# Designing a minibinder against a Vibrio chalcone isomerase domain

The target is a chalcone isomerase domain-containing protein from Vibrio, and the sequence here may be only one domain of it.

Target sequence: MVGQATLSWFWLDIYASQLRTPDGHYQQDSDVTPHPVALEIRYLRDISREQLLEATQDQWHKLGYDASRSEAWLDALTRMMPNVKAGERLVYVSDGVTGQMYYFTQQGKQRLLGTVADEAMNDAFLSIWLSPKTEYPKLRNQLIGMNR

The site combines strand residues (Trp9, Leu12, Ile14), loop residues (Phe10, Trp11, Arg45, Asp46, Ile47) and a polar helical stretch (Glu50, Gln51, Glu54, Gln57, Asp58). A 71-residue minibinder meets it with its second and third helices.

Starting binder: DEIDEEDYAEEAKEELKNNPDADAVMEKSIKKFEEALKEEDDDDEEEIKKRMKKFQEILFQIYLAYKKNNQ

In silico complex, binder last:
């Protein structure tokens, strides 16, 4: 495990996150995914599918991604995102180029939701948490094992 | 009982109609509710925290609905 962090809204905890890499270190250069990574999001509240998609779109907008490209990426996510309940997890596993989205029930039953085959989309999705421009720099620092 | 999470949340929802800065509205509403709870009974910090979390759960849903409609 490289690091872990909780995303909160005021006093509410929304999700707990963990970043993993093969050797337990994360090293970014010009690419947010210079090596394989796994990002686990464990939800602490119920979040609807629509809310997940809207949050993704909002984050891509804030990161400055082109609207027509990010709309295409959002359409791909629309085919794979579920409603999540508190205690459930979404796990994104990337080899550095592509990624696979997994869903885990509260009991830990695994389901593959889909694959992100586009490298630009893989980078953009992980950039929500791992970009130096992320809206949540404290979250990023904790996930990548910095600033303890 | 004058202090009710749903009444204060409804006031915040109405305020969003007149103020596009949703973050500022939520922050103001949270402070206002906390001040009201402390004025009523400021020596029970654990009960205040519990009620503040309940209030913020209600506000969170209002906030998400607002962001969806104004995205």
């Amino acid at each position: 495990m490289v690091g872990q962090a909780t995303l909160s809204w005021f006093w509410l905890d929304i999700y707990a996150s963990q970043l993993r890499t093969p050797d337990g270190h994360y090293q970014q250069d010009s690419d947010v995914t210079p090596h394989p990574v796994a990002l686990e999001i464990r939800y602490l509240r119920d979040i609807s599918r629509e809310q997940l998609l809207e949050a993704t779109q909002d984050q891509w907008h804030k990161l400055g991604y082109d609207a027509s490209r990010s709309e295409a990426w959002l359409d791909a996510l629309t085919r794979m995102m579920p409603n999540v309940k508190a205690g459930e997890r979404l796990v994104y596993v990337s080899d550095g180029v592509t990624g696979q989205m997994y869903y885990f029930t509260q009991q830990g039953k695994q389901r593959l939701l889909g694959t992100v085959a586009d490298e630009a989309m893989n980078d953009a999705f992980l950039s929500i948490w791992l970009s130096p421009k992320t809206e949540y720099p404290k979250l990023r620092n904790q996930l990548i094992g910095m600033n303890r | 009982d004058e202090i009710d999470e749903e009444d204060y949340a409804e006031e915040a929802k109405e305020e969003l109609k007149n103020n596009p800065d949703a973050d500022a509205v939520m922050e103001k509403s949270i402070k206002k509710f906390e001040e009201a709870l402390k004025e009523e009974d400021d020596d029970d910090e654990e009960e205040i925290k519990k009620r503040m979390k309940k209030f913020q759960e209600i506000l969170f849903q209002i906030y998400l609905a607002y962001k969806k409609n104004n995205q």

All structures and binding outcomes here are predicted, and none is measured. Each variant is built on, and compared with, the best design so far, called the reference.

## 1. Glu57Met/Lys68Asp

Glu57Met/Lys68Asp likely makes the binder much looser than the reference, here the starting design. On the binder's third helix, Glu57 forms a salt bridge with target Arg45, and Lys68 rests against target Glu54. Methionine cannot keep that bridge, and aspartate brings like charges together. Either could matter, but the variant has no reliable pose to inspect.

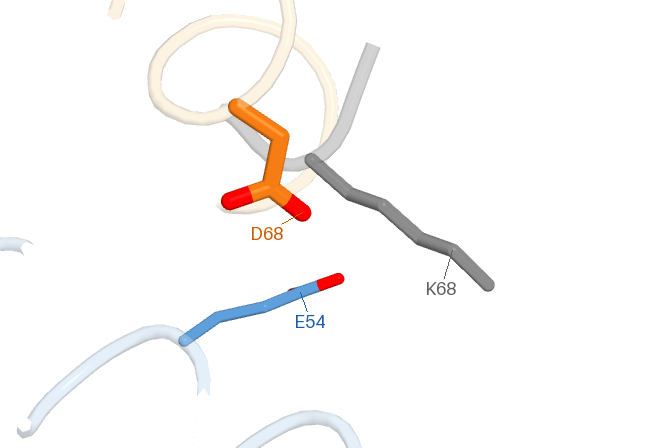
Lys68Asp beside target Glu54, with the old side chain gray, the new one orange and target residues blue. Throughout, dashed lines are the polar contacts of just the one model drawn; a bond that most other predictions lack is treated as absent in the text.

## 2. Ile30Trp

Ile30Trp is predicted to weaken the interaction. Ile30, on the binder's second helix, packs against target Phe10. The new complex cannot be placed with confidence, but one inference is that tryptophan is too bulky for this space.

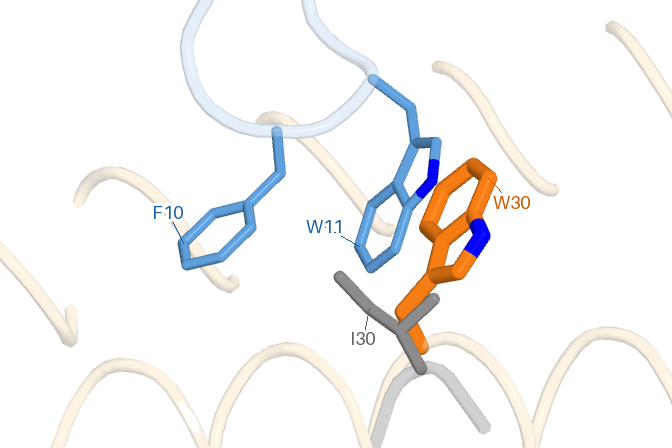
Ile30Trp near target Phe10 and Trp11.

## 3. Phe60Met

The Phe60Met variant is expected to engage the target less strongly than the reference. The binder's Phe60 lies against target Trp9, Leu12 and Ile14. Methionine is also hydrophobic, but a flexible chain may fill this patch less well than a broad ring. Its pose is uncertain.

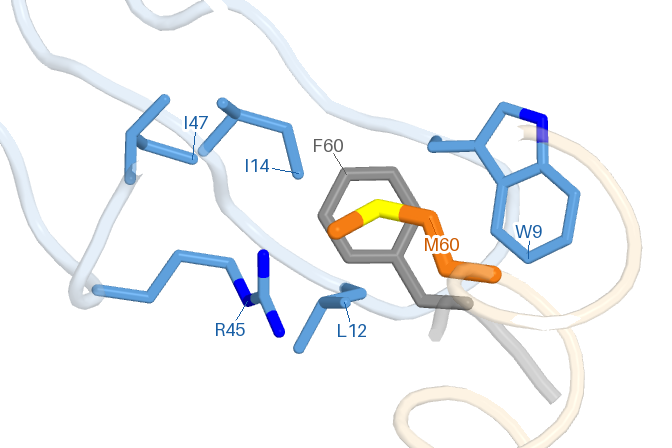
Phe60Met with target Trp9, Leu12, Ile14, Arg45 and Ile47.

## 4. Glu27Phe/Glu57Gln/Phe60Ala/Lys68His

The predicted verdict on Glu27Phe/Glu57Gln/Phe60Ala/Lys68His is much worse binding. The variant loses the charge facing target Arg45 and the ring on the hydrophobic patch, while also altering the neighbors of target Phe10 and Glu54. No dependable pose emerges, and the four effects cannot be separated.

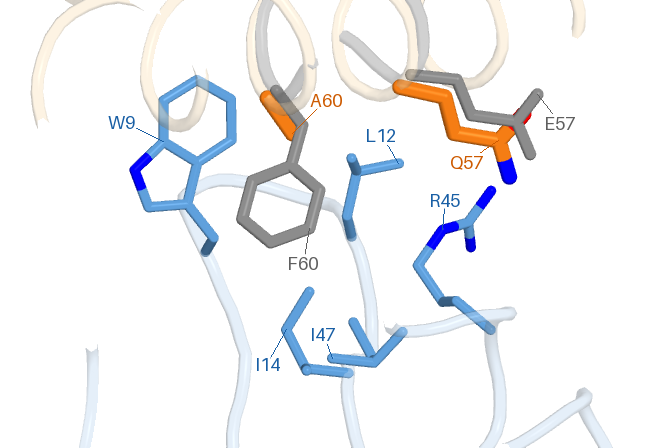
Phe60Ala and Glu57Gln, laid onto the reference pose, with target Trp9, Leu12, Ile14, Arg45 and Ile47.

## 5. Glu34His/Phe60Tyr

What Glu34His/Phe60Tyr does, in the model, is boost binding. His34, on the second helix, packs against target Trp11, as the glutamate did. Tyr60 keeps the ring's three hydrophobic partners and also reaches target Arg45. Either histidine's ring or tyrosine's extra reach could help. This variant becomes the reference.

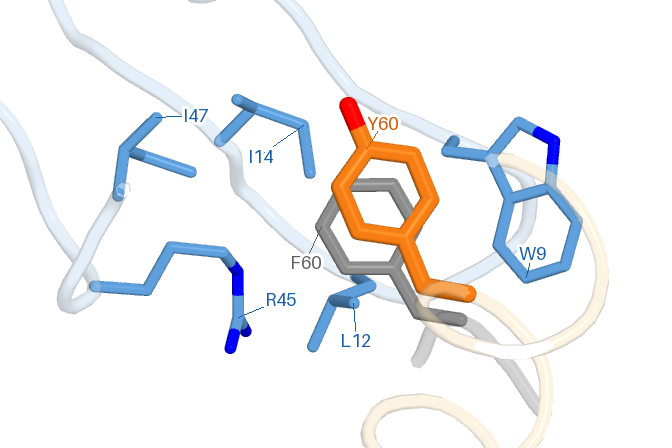
Phe60Tyr with target Trp9, Leu12, Ile14, Arg45 and Ile47.

## 6. Lys53Arg

Introduced into this binder, Lys53Arg is predicted to be a neutral change. Both long, positive side chains only graze target Leu12 from the third helix. Elsewhere, the binder's Gln71 gains a hydrogen bond to the backbone of target Glu54, while its Tyr60 loses contact with target Arg45. The reference keeps lysine.

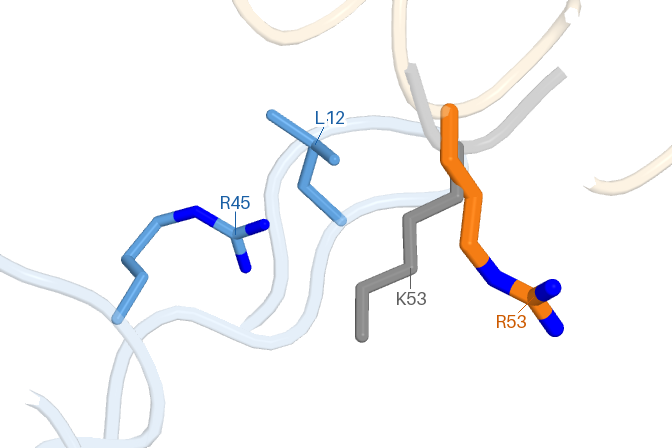
Lys53Arg near target Leu12 and Arg45.

## 7. Lys68Val

Lys68Val likely makes the binder much tighter. In the current reference, Lys68 forms salt bridges with target Glu50 and Glu54. Valine gives these up and packs against Glu50, Gln51 and Glu54, while the binder's Lys67 and Gln71 also settle against Glu54.

Exposed salt bridges often contribute little, because water competes for the charges. A compact side chain may let this end of the helix fit more snugly. Val68 is carried forward.

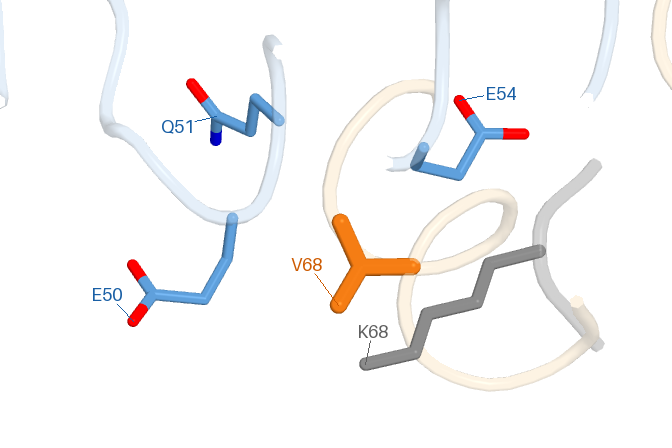
Lys68Val against target Glu50, Gln51 and Glu54.

## 8. Lys49Trp/Glu57Leu/Tyr60His/Tyr63Arg

The thing to know about Lys49Trp/Glu57Leu/Tyr60His/Tyr63Arg is that it greatly weakens the predicted interaction. The binder's Lys49 only brushes target Trp11, but Glu57 pairs with target Arg45, and both tyrosines pack against target Trp9. Losing the salt bridge while making those aromatic positions more polar is a plausible cause, though no trustworthy pose shows it.

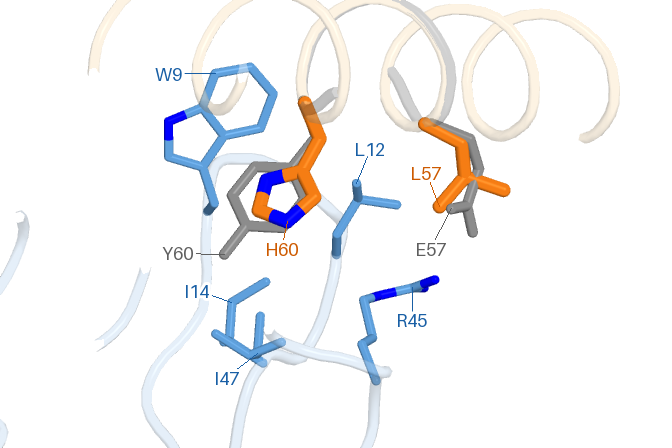
Tyr60His and Glu57Leu, laid onto the reference pose, with target Trp9, Leu12, Ile14, Arg45 and Ile47.

## 9. Glu27Trp/Glu57Leu

The Glu27Trp/Glu57Leu variant is expected to engage the target far less strongly, and its placement is unresolved. Tryptophan may crowd target Phe10, which the binder's Glu27 touches, and leucine cannot pair with target Arg45. Replacing Glu57 is a recurring feature of the large losses, though always alongside other mutations.

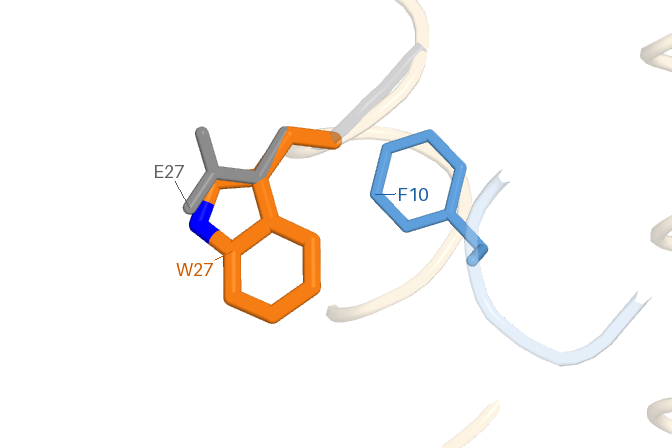
Glu27Trp, laid onto the reference pose, beside target Phe10.

## 10. Asp23Asn/Glu57Trp/Leu59Phe/Leu64Asn

Asp23Asn/Glu57Trp/Leu59Phe/Leu64Asn comes out much worse in predicted binding. The binder's Asp23 scarcely reaches target Lys62, while Leu59 packs against target Trp9 and Leu64 against target Gln51. The variant adds bulk, gives up a nonpolar side chain and again removes the Arg45 salt bridge. Without a credible pose, the cause remains open.

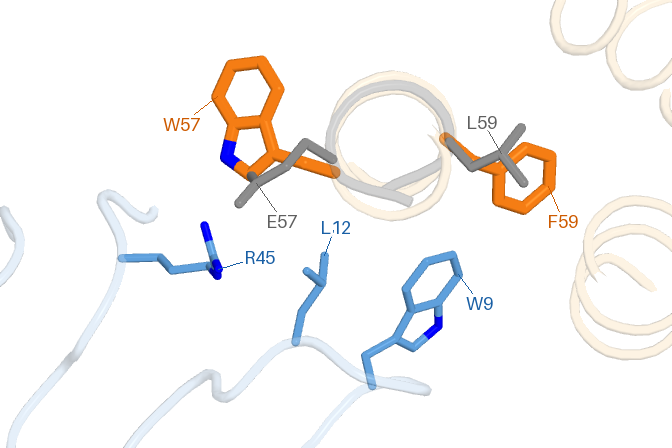
Glu57Trp and Leu59Phe, laid onto the reference pose, with target Trp9, Leu12 and Arg45.

## 11. Lys13Leu/Glu39Ala/Tyr60Phe/Gln61Arg

The computed effect of Lys13Leu/Glu39Ala/Tyr60Phe/Gln61Arg is to boost binding. Binder positions 13 and 39 make no lasting target contact before or after. The restored Phe60 keeps target Trp9, Leu12 and Ile14, and trades Arg45 for Ile47. Arg61 hydrogen-bonds to the backbone of target Asp46, where glutamine had no steady partner.

No single mutation can take the credit, but tyrosine's hydroxyl appears dispensable. All four are carried forward.

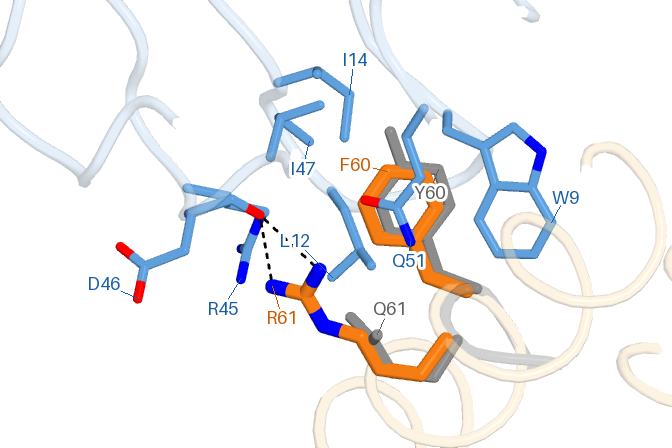
Tyr60Phe and Gln61Arg with target Trp9, Leu12, Ile14, Arg45, Asp46, Ile47 and Gln51.

## 12. Lys53Leu

In this binder, Lys53Leu is a predicted improvement. Lysine only skims target Trp11 and Leu12, whereas leucine packs against Trp11. Since arginine made little difference here, the position seems to reward a nonpolar surface beside the indole ring. Leu53 joins the reference.

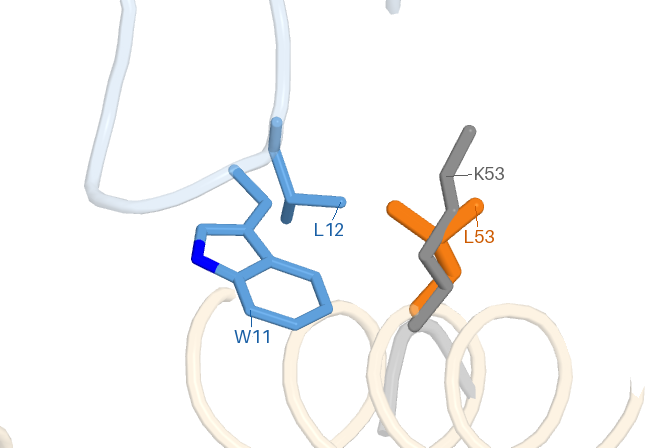
Lys53Leu beside target Trp11 and Leu12.

## 13. Glu2Asn/Asn18Ile/Ala65Asp/Asn69Glu

Glu2Asn/Asn18Ile/Ala65Asp/Asn69Glu likely makes the binder tighter. Asp65, on the third helix, accepts a hydrogen bond from target Gln51, where alanine made no steady contact. The other three positions have no persistent target partner in either design. The new bond is the visible explanation, but indirect effects cannot be excluded. This variant becomes the reference.

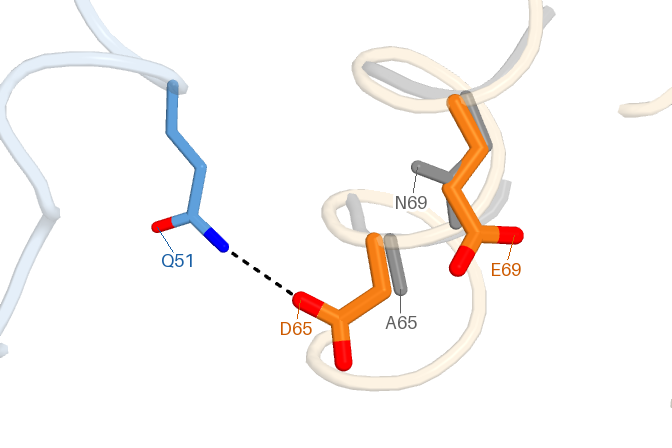
Ala65Asp and Asn69Glu near target Gln51.

## 14. His34Glu

His34Glu is predicted to leave the interaction about as it is. Histidine packs against target Trp11, and the restored glutamate makes only a glancing contact. That packing therefore seems to contribute little, at least in this background. The reference keeps His34.

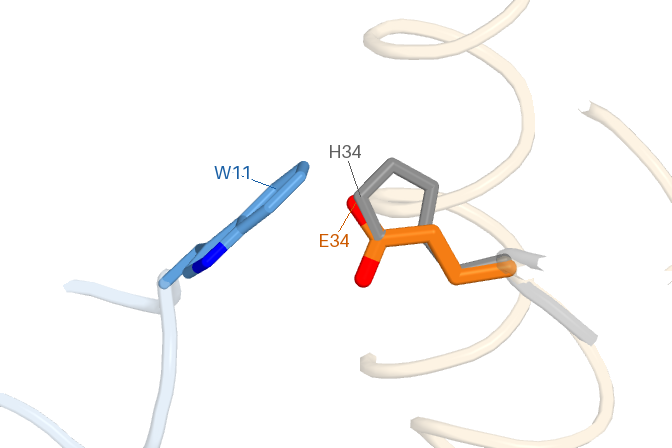
His34Glu beside target Trp11.

## 15. Gln56Leu/Glu57Asp/Tyr63His/Leu64Glu

The Gln56Leu/Glu57Asp/Tyr63His/Leu64Glu variant is expected to engage the target far more weakly. The binder's Gln56 hydrogen-bonds to the backbone of target Trp11, which a leucine side chain cannot do. Asp57 keeps its charge but has less reach toward target Arg45, and the side chains against target Trp9 and Gln51 become more polar. These are only candidate causes, since the modelled pose is unreliable.

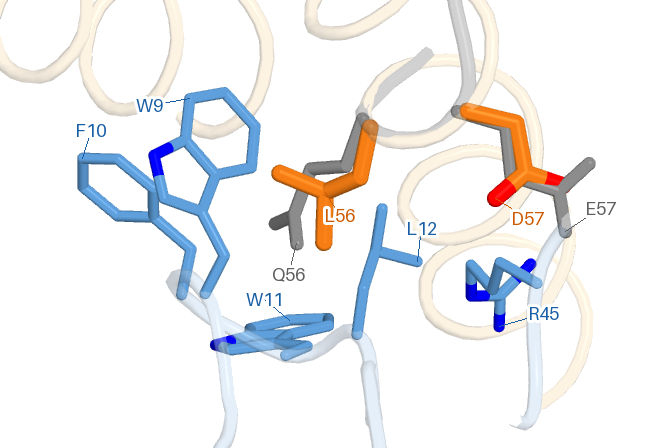
Gln56Leu and Glu57Asp, laid onto the reference pose, with target Trp9, Phe10, Trp11, Leu12 and Arg45.

## 16. Met26Gln/Leu59Ile/Phe60Asp/Lys67Leu

Met26Gln/Leu59Ile/Phe60Asp/Lys67Leu can be summed up as a large predicted loss. The binder's Met26, Leu59 and Phe60 all pack around target Trp9, and Lys67 forms salt bridges with target Glu54 and Asp58. Putting a charge on the hydrophobic patch is probably costly, but the mutations arrive together and yield no convincing pose.

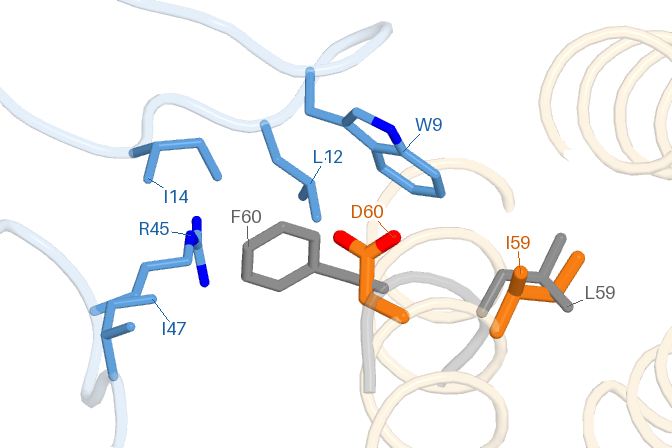
Phe60Asp and Leu59Ile, laid onto the reference pose, with target Trp9, Leu12, Ile14, Arg45 and Ile47.

## What this target wants from a binder

The best design overall is variant 13, with a confidently modelled interface and far better predicted binding than the start.

Final binder: DNIDEEDYAEEALEELKINPDADAVMEKSIKKFHEALKAEDDDDEEEIKKRMLKFQEILFRIYLDYKVENQ

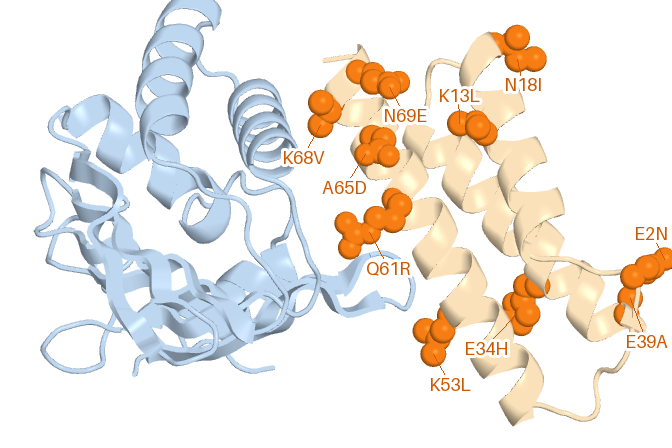
The final complex, with the target pale blue, the binder pale orange and side chains that differ from the start as orange spheres.

The predictions favor hydrophobic cover for target residues Trp9 through Ile14. Binder position 60 suits phenylalanine or tyrosine, with Met26, Leu59 and Tyr63 also surrounding target Trp9. Isoleucine is preferred to tryptophan at binder position 30, and leucine to lysine at 53, while 34 tolerates histidine or glutamate. At the target's helix, the clearest single gain comes from a compact valine at binder position 68.

The favored design also keeps specific polar pairs: binder Gln56 and Arg61 with the target backbone at Trp11 and Asp46, Glu57 with target Arg45, Asp65 with target Gln51, and Lys67 with target Glu54 and Asp58. None of these binder residues is tested alone, although every variant replacing Glu57 fares far worse.

The predictions argue against removing the aromatic ring at binder position 60, adding bulk beside target Phe10, or changing several established contacts at once.